Designing a nanobody against an OsmC family protein

The target was an OsmC family protein from Caldalkalibacillus thermarum.

Target sequence: MKETLTYRAKENGFIINLPYGELHVSGDAQYGFRPYQLLVSAVAVCSGGVLRKILHKQRIKIDDIALSAEVTRREEGAQEIEKIHIHFKITGKNLSEQKIEKALALTRKHCSMVQSVKDSIEISESYELIDPEEN

Starting nanobody, numbered sequentially along the chain: EVQLVESGGGLVQPGGSLRLSCAASGRKFLPSVVGWFRQAPGKGRELVASIRLFDGKTYYPDSVEGRFTISRDNAKRMVYLQMNSLRAEDTAVYYCAAGSIIYGRTRYKYWGQGTQVTVSS

Co-folded model of the target and the binder:
């Protein structure tokens, strides 16, 4: 399956109209979303979405999934991303550690963005389980 | 699957310093917390420091606060315990342990073999 995405240059970045809205991308954060943050967001949110689908398919009820991503970039050269660590805060009652850990392993295997970058970026995960009444 | 190996123990004079290292290997899943425990002869294991690997937040009990510092290097899969102003009561086998946070409590699932720290004149 092929798809063409077309971008227009502007003085300080690039712009594209996507179905959800207009996307501005720039190396200067004053003029658009930074490219590295978009790449990290794609990996993290894809992982969150896949996890949610797997838990739903397995009839595991959750109230929320929150994500944080720690990014390590090379300090020299192209400053390419070396590592992304995704931490999953999973809110729900009576969640099983074993079932959640299995779902996270399936998530890594089925997340297209993780699989797209796994040979160039080290992807790692961690999680915690949160009681919905302790918020 | 996760293996933890401690190093850096030894004999030191009171008031001295030691730095313990914990190397992690062979796992599919990063632990979210690493802790250092100690066990003196005839006593139970005591947590002396912990660190959350995803944001670096630390905890110390009163008995070691201000003297011990835990740190991490996620890229090298290393966690360190810097122990300063050592006292005779710090003599123990020190263990590195890793686990996850489950409903507000850390569940330590993986343990190292331990390294001896002896503080004696």
């Amino acid at each position: 399956m092929k798809e063409t995405l077309t971008y227009r240059a502007k003085e300080n970045g690039f712009i594209i109209n996507l179905p959800y809205g207009e996307l501005h991308v720039s190396g200067d954060a004053q003029y658009g979303f930074r490219p590295y943050q978009l790449l990290v967001s794609a990996v993290a949110v894809c992982s969150g979405g896949v996890l949610r689908k797997i838990l739903h398919k397995q009839r595991i009820k959750i109230d929320d999934i929150a994500l944080s991503a720690e990014v390590t970039r090379r300090e020299e050269g192209a400053q390419e991303i070396e590592k992304i660590h995704i931490h999953f805060k999973i809110t729900g009652k009576n969640l099983s550690e074993q079932k959640i850990e299995k779902a996270l392993a399936l998530t890594r295997k089925h997340c297209s963005m993780v699989q797209s970058v796994k040979d160039s970026i080290e992807i790692s995960e961690s999680y915690e389980l949160i009681d919905p009444e302790e918020n | 699957e996760v293996q933890l190996v401690e190093s850096g123990g030894g004999l030191v004079q009171p008031g001295g310093s030691l730095r313990l290292s914990c190397a992690a290997s062979g796992r599919k899943f990063l632990p979210s917390v690493v802790g250092w425990f100690r066990q003196a002869p005839g006593k139970g294991r005591e947590l002396v420091a912990s660190i959350r690997l995803f944001d670096g937040k630390t905890y110390y009990p009163d008995s070691v606060e201000g003297r011990f510092t835990i740190s991490r290097d996620n890229a090298k899969r290393m966690v360190y315990l810097q122990m300063n102003s050592l006292r005779a009561e710090d003599t123990a086998v020190y263990y590195c342990a890793a686990g996850s946070i489950i409903y507000g409590r850390t569940r330590y699932k993986y343990w190292g073999q331990g390294t001896q720290v002896t503080v004696s004149s």

All structures and effects on binding described here are computed estimates, which only experiments could confirm.

Variant 1. The mutation p.Tyr103Arg, in CDR3, was predicted to weaken binding greatly relative to the starting design, which remained the baseline. Tyr103 had hydrogen-bonded to the backbone of target Gly92, Asn94 and Leu95, paired its own backbone with that of Leu129, and packed against Leu129, Ile130 and Asp131. With arginine, no reliable binding pose emerged. A flexible, charged side chain probably could not replace a ring that provided both a flat packing surface and a well-placed hydroxyl.

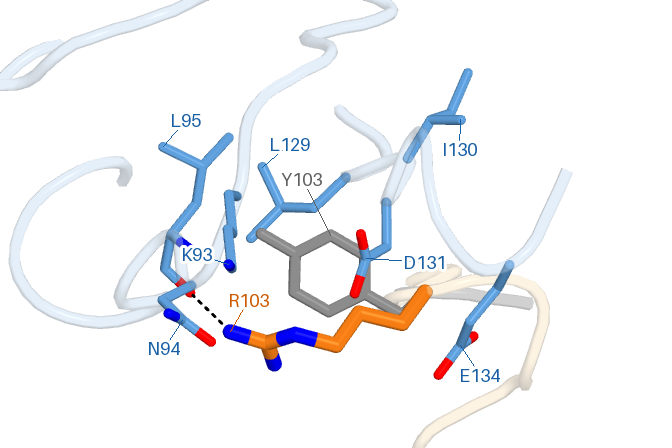
The site of p.Tyr103Arg near target Asn94, Leu95, Leu129 and Ile130, with the old side chain in gray, the new one in orange and target residues in blue. Here and below, any dashes link polar atoms that lie close in one sampled model; some don't hold up in repeat predictions, and the text doesn't count them.

Variant 2. In CDR2, p.Phe54Ala was predicted to weaken binding, and the baseline stood. Phe54 had rested against His87 on a target strand, whereas alanine made no lasting contact. A methyl group was presumably too short to reach the histidine.

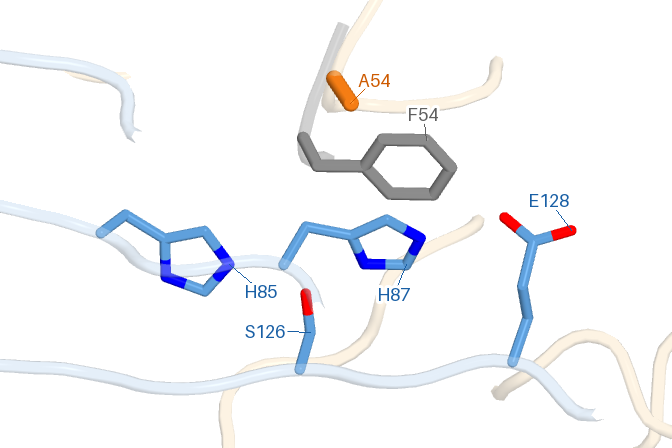
Close-up of p.Phe54Ala with target His85, His87, Ser126 and Glu128.

Variant 3. Three CDR1 mutations, p.Lys28Gly/p.Phe29Asn/p.Leu30Met, were together predicted to strengthen binding, and this variant became the baseline. Lys28 had made no stable contact, while glycine lightly brushed target Arg108, Ser124 and Glu125. Phe29 had packed against target Glu101, Leu104, Glu125 and Tyr127; asparagine kept only the Tyr127 packing but added a hydrogen bond from its backbone to Glu125. Met30 retained leucine's packing on target His85 and its backbone pairing with Glu125, losing the Ser124 contact. The loop may have settled better along the target strand, although no single mutation could be credited.

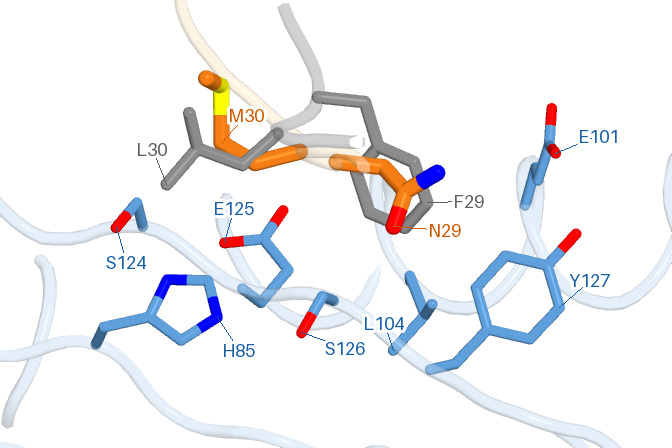
The mutations p.Phe29Asn/p.Leu30Met with target His85, Glu101, Leu104 and Ser124 through Tyr127.

Variant 4. The combination p.Asn29Met/p.Arg52Asn/p.Ile102Glu, spanning all three CDRs, was predicted to weaken binding sharply and was discarded. In the baseline, Asn29 met target Glu125 and Tyr127, Arg52 grazed Glu128, and Ile102 nestled against Glu97, Tyr127 and Leu129. The variant could not be placed on the target with confidence. Putting a carboxylate in a largely nonpolar site beside target Glu97 was a plausible cause, but the other mutations may have contributed.

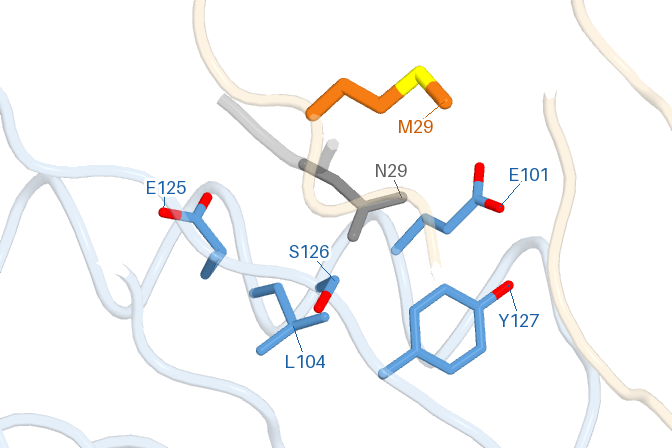
The p.Asn29Met site near target Glu101, Leu104, Glu125 and Tyr127, with the variant overlaid on the baseline pose.

Variant 5. On its own, p.Ile102Phe was predicted to weaken binding severely, leaving the baseline unchanged. Isoleucine's packing against target Glu97, Tyr127 and Leu129 gave way to a complex with no dependable pose. Both side chains are hydrophobic, so the rigid ring was probably too large or the wrong shape for the space.

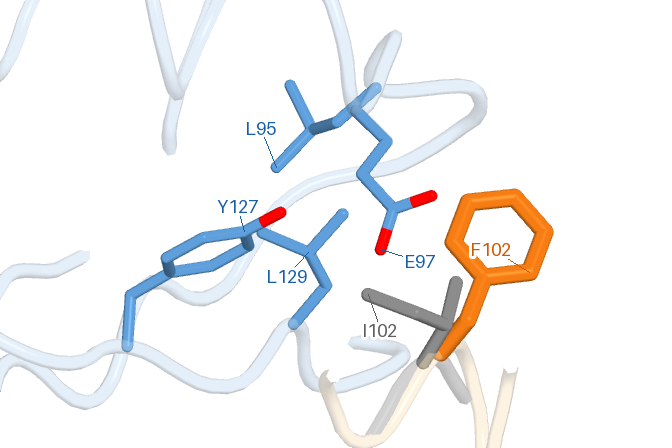
Close-up of p.Ile102Phe among target Leu95, Glu97, Tyr127 and Leu129.

Variant 6. The CDR1 mutation p.Gly28Asp was predicted to weaken binding and was not kept. Of glycine's light contacts with target Arg108, Ser124 and Glu125, aspartate retained only the last, and binder Asn29 lost its packing on target Tyr127. Repulsion from Glu125, or the loss of glycine's backbone freedom, may have shifted the loop.

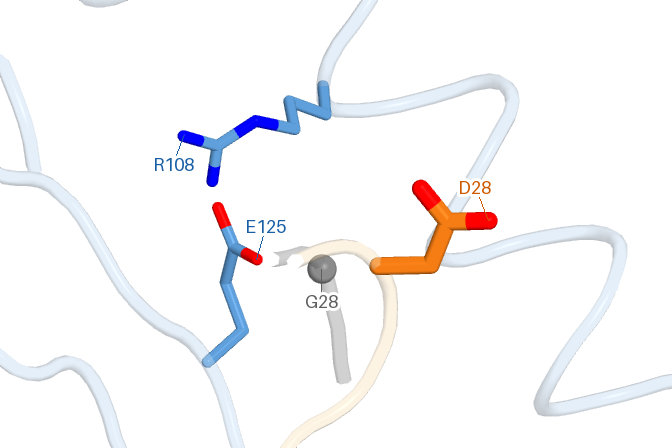
The p.Gly28Asp site with target Arg108 and Glu125.

Variant 7. Also in CDR1, p.Ser32Asp was predicted to weaken binding substantially, so the baseline was retained. Serine had made only glancing contact with target His87, Ser126 and Tyr127, yet aspartate left the nanobody without a credible pose. The position may have been too enclosed for a larger, charged group, which is costly to strip of water.

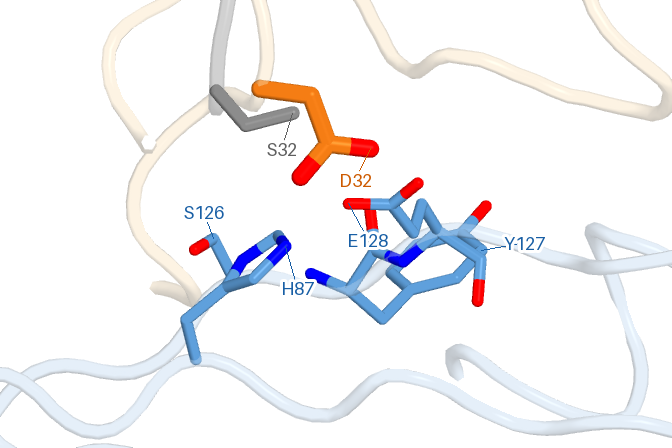
The p.Ser32Asp variant superimposed on the baseline pose, beside target His87, Ser126, Tyr127 and Glu128.

Variant 8. With p.Arg107Phe in CDR3, binding was predicted to weaken greatly, and the mutation was dropped. Arg107 had packed against Glu97 on a target helix and formed a salt bridge with it. Phenylalanine held no persistent contact, and binder Asn29 and Ser100 both lost their packing on target Tyr127. The charge pair may therefore have helped seat other parts of the interface.

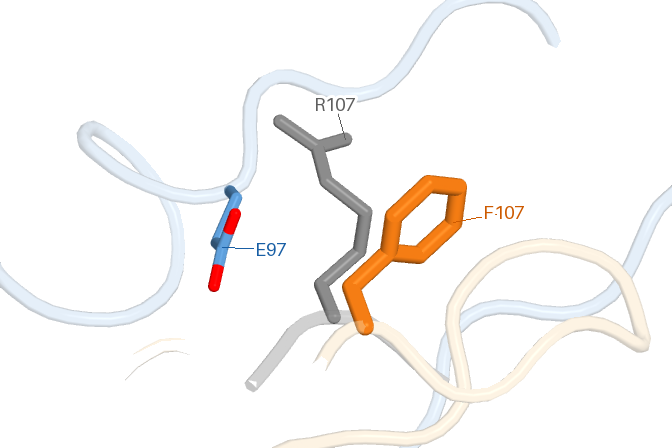
Close-up of p.Arg107Phe and target Glu97.

Variant 9. The CDR3 mutation p.Ile101Leu was predicted to strengthen binding and gave a new baseline. Like isoleucine, leucine packed against target Glu128 and paired its backbone with Leu129. Elsewhere, binder Ser32 gained a hydrogen bond to the backbone of target Tyr127. Moving the side-chain branch away from the backbone perhaps let the loops settle more closely on this strand.

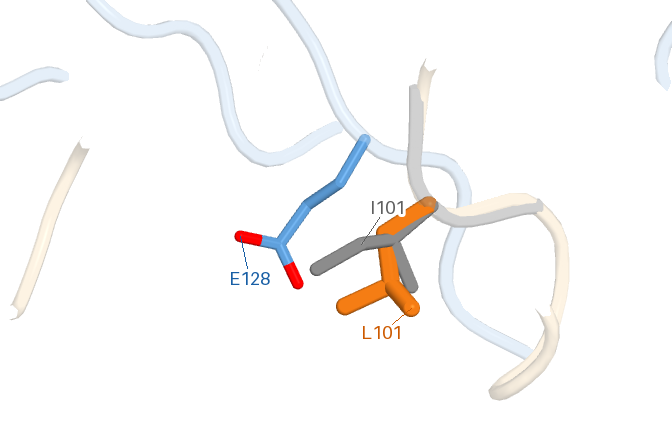
The p.Ile101Leu site with target Glu128.

Variant 10. Introduced together, p.Asn29Lys/p.Phe54Ala/p.Ile102Lys were predicted to weaken binding drastically and were set aside. Asn29 had engaged target Glu125 and Tyr127, Phe54 by now lay against Ser68, His87 and Lys89, and Ile102 packed on Glu97, Tyr127 and Leu129. No convincing pose remained. Removing the Phe54 ring had already been unfavorable alone, and lysine probably suited the nonpolar site at 102 poorly despite the nearby glutamate, but the effects could not be separated.

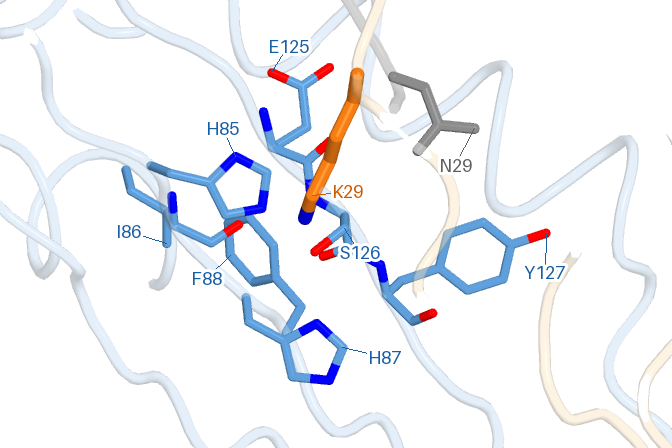
The p.Asn29Lys site near target His85 through Phe88 and Glu125 through Tyr127, with the variant overlaid on the baseline pose.

Variant 11. The mutation p.Ile102Leu was predicted to leave binding essentially unchanged, and the baseline kept isoleucine. Leucine packed against the same target residues, Glu97, Tyr127 and Leu129. Set beside the phenylalanine result, this suggested that the site accepted different branching provided the side chain stayed aliphatic and similar in size.

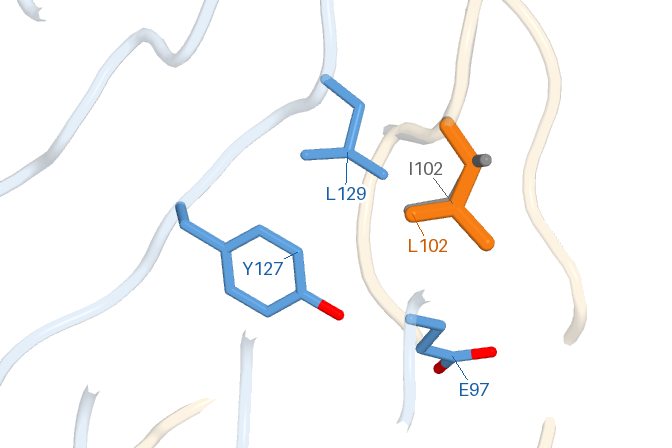
Close-up of p.Ile102Leu with target Glu97, Tyr127 and Leu129.

Variant 12. The set p.Gly28Phe/p.Leu101Met/p.Arg107Lys was predicted to weaken binding considerably and was not carried forward. Met101 preserved leucine's contacts with target Glu128 and Leu129, and Lys107 kept the salt bridge to Glu97. Phe28 replaced glycine's faint contacts with packing on target Ala105 and Arg108. However, binder Asn29 lost both its hydrogen bond to Glu125 and its packing on Tyr127, while binder Arg52 came close to the like-charged target Lys89. The bulky ring may have displaced CDR1, though it was not tested alone.

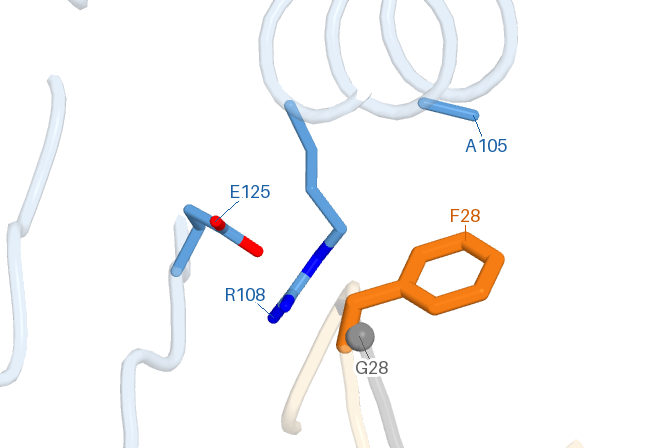
The p.Gly28Phe site with target Ala105, Arg108 and Glu125.

Variant 13. For p.Ser32Asp/p.Ser100Asn/p.Leu101Val, binding was predicted to weaken greatly, and the baseline held. Ser32 had hydrogen-bonded to the backbone of target Tyr127, Ser100 had packed on that residue, and Leu101 had engaged Glu128 and Leu129. The variant had no well-defined pose. Aspartate at 32 had done the same by itself, so little could be concluded about the two CDR3 mutations.

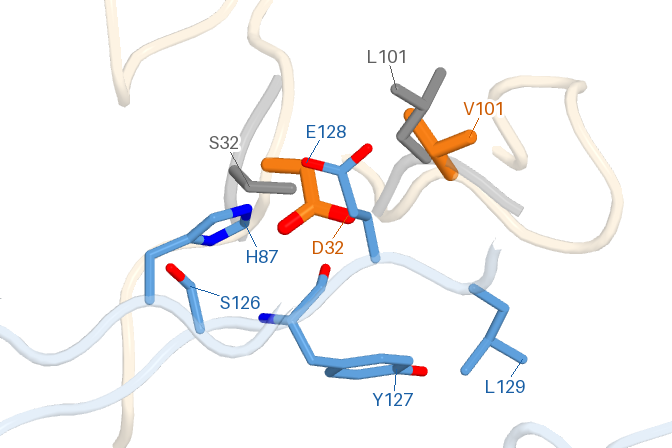
The mutations p.Ser32Asp/p.Leu101Val on the baseline pose, near target His87 and Ser126 through Leu129.

Variant 14. The mutation p.Arg107Tyr was predicted to weaken binding and was rejected. Arginine's salt bridge with target Glu97 was reduced to a passing contact. Tyrosine's hydroxyl can hydrogen-bond to a carboxylate, but here, as with phenylalanine, a neutral ring seemed a poor substitute for a positive charge.

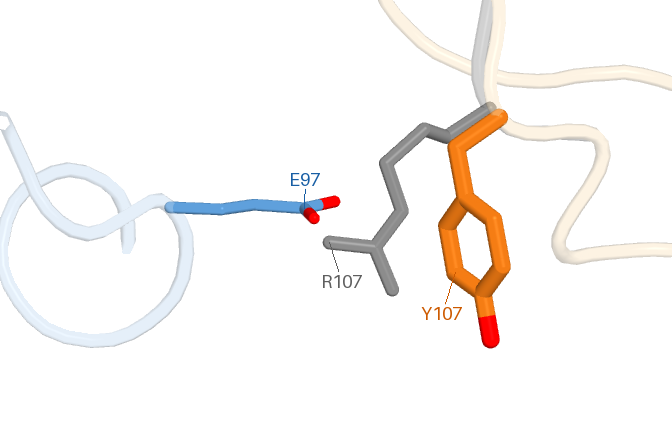
Close-up of p.Arg107Tyr and target Glu97.

Variant 15. In CDR3, p.Ser100Pro was predicted to strengthen binding and was adopted. Serine had packed only against target Tyr127, whereas proline also reached Glu97. Its ring added nonpolar surface and may have stiffened the loop just ahead of the residues that pair with the target strand.

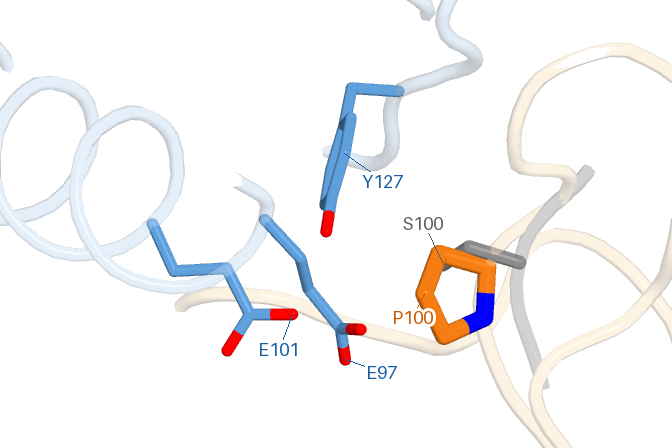
The p.Ser100Pro site with target Glu97, Glu101 and Tyr127.

Variant 15 was the best design overall. It carried p.Lys28Gly/p.Phe29Asn/p.Leu30Met/p.Ser100Pro/p.Ile101Leu, had a confidently modelled interface, and was predicted to bind much more strongly than the starting nanobody.

Final sequence: EVQLVESGGGLVQPGGSLRLSCAASGRGNMPSVVGWFRQAPGKGRELVASIRLFDGKTYYPDSVEGRFTISRDNAKRMVYLQMNSLRAEDTAVYYCAAGPLIYGRTRYKYWGQGTQVTVSS

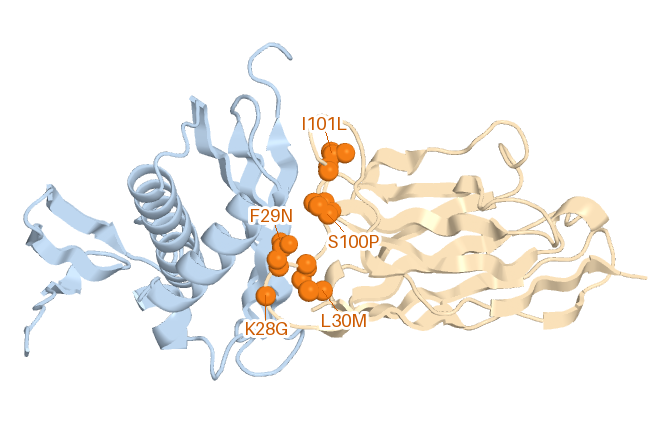
The whole final complex, with the target in pale blue, the nanobody in pale orange and side chains that differ from the start as orange spheres.

The predictions favored a binder that followed the target strand from Glu125 to Leu129. Binder Asn29, Met30 and Ser32 hydrogen-bonded to Glu125 and Tyr127, while the backbones of Leu101 and Tyr103 paired with Leu129. In the framework, Asn74, Ala75 and Arg77 added polar contacts with target Glu70, Lys83 and Glu122, respectively, though these positions were never varied.

Among binder side chains, the predictions favored glycine at 28, a small neutral serine at 32, phenylalanine at 54 against target His87, proline at 100, leucine at 101, isoleucine or leucine at 102, and tyrosine at 103. Positive charges at 107 and 109 complemented target Glu97 and Glu101, although only 107 was tested. The changes to avoid were aspartate at 28 or 32, alanine at 54, phenylalanine at 102, arginine at 103 and an aromatic ring at 107. Bulk at 28 and charge at 102 also appeared unfavorable, but were seen only alongside other mutations.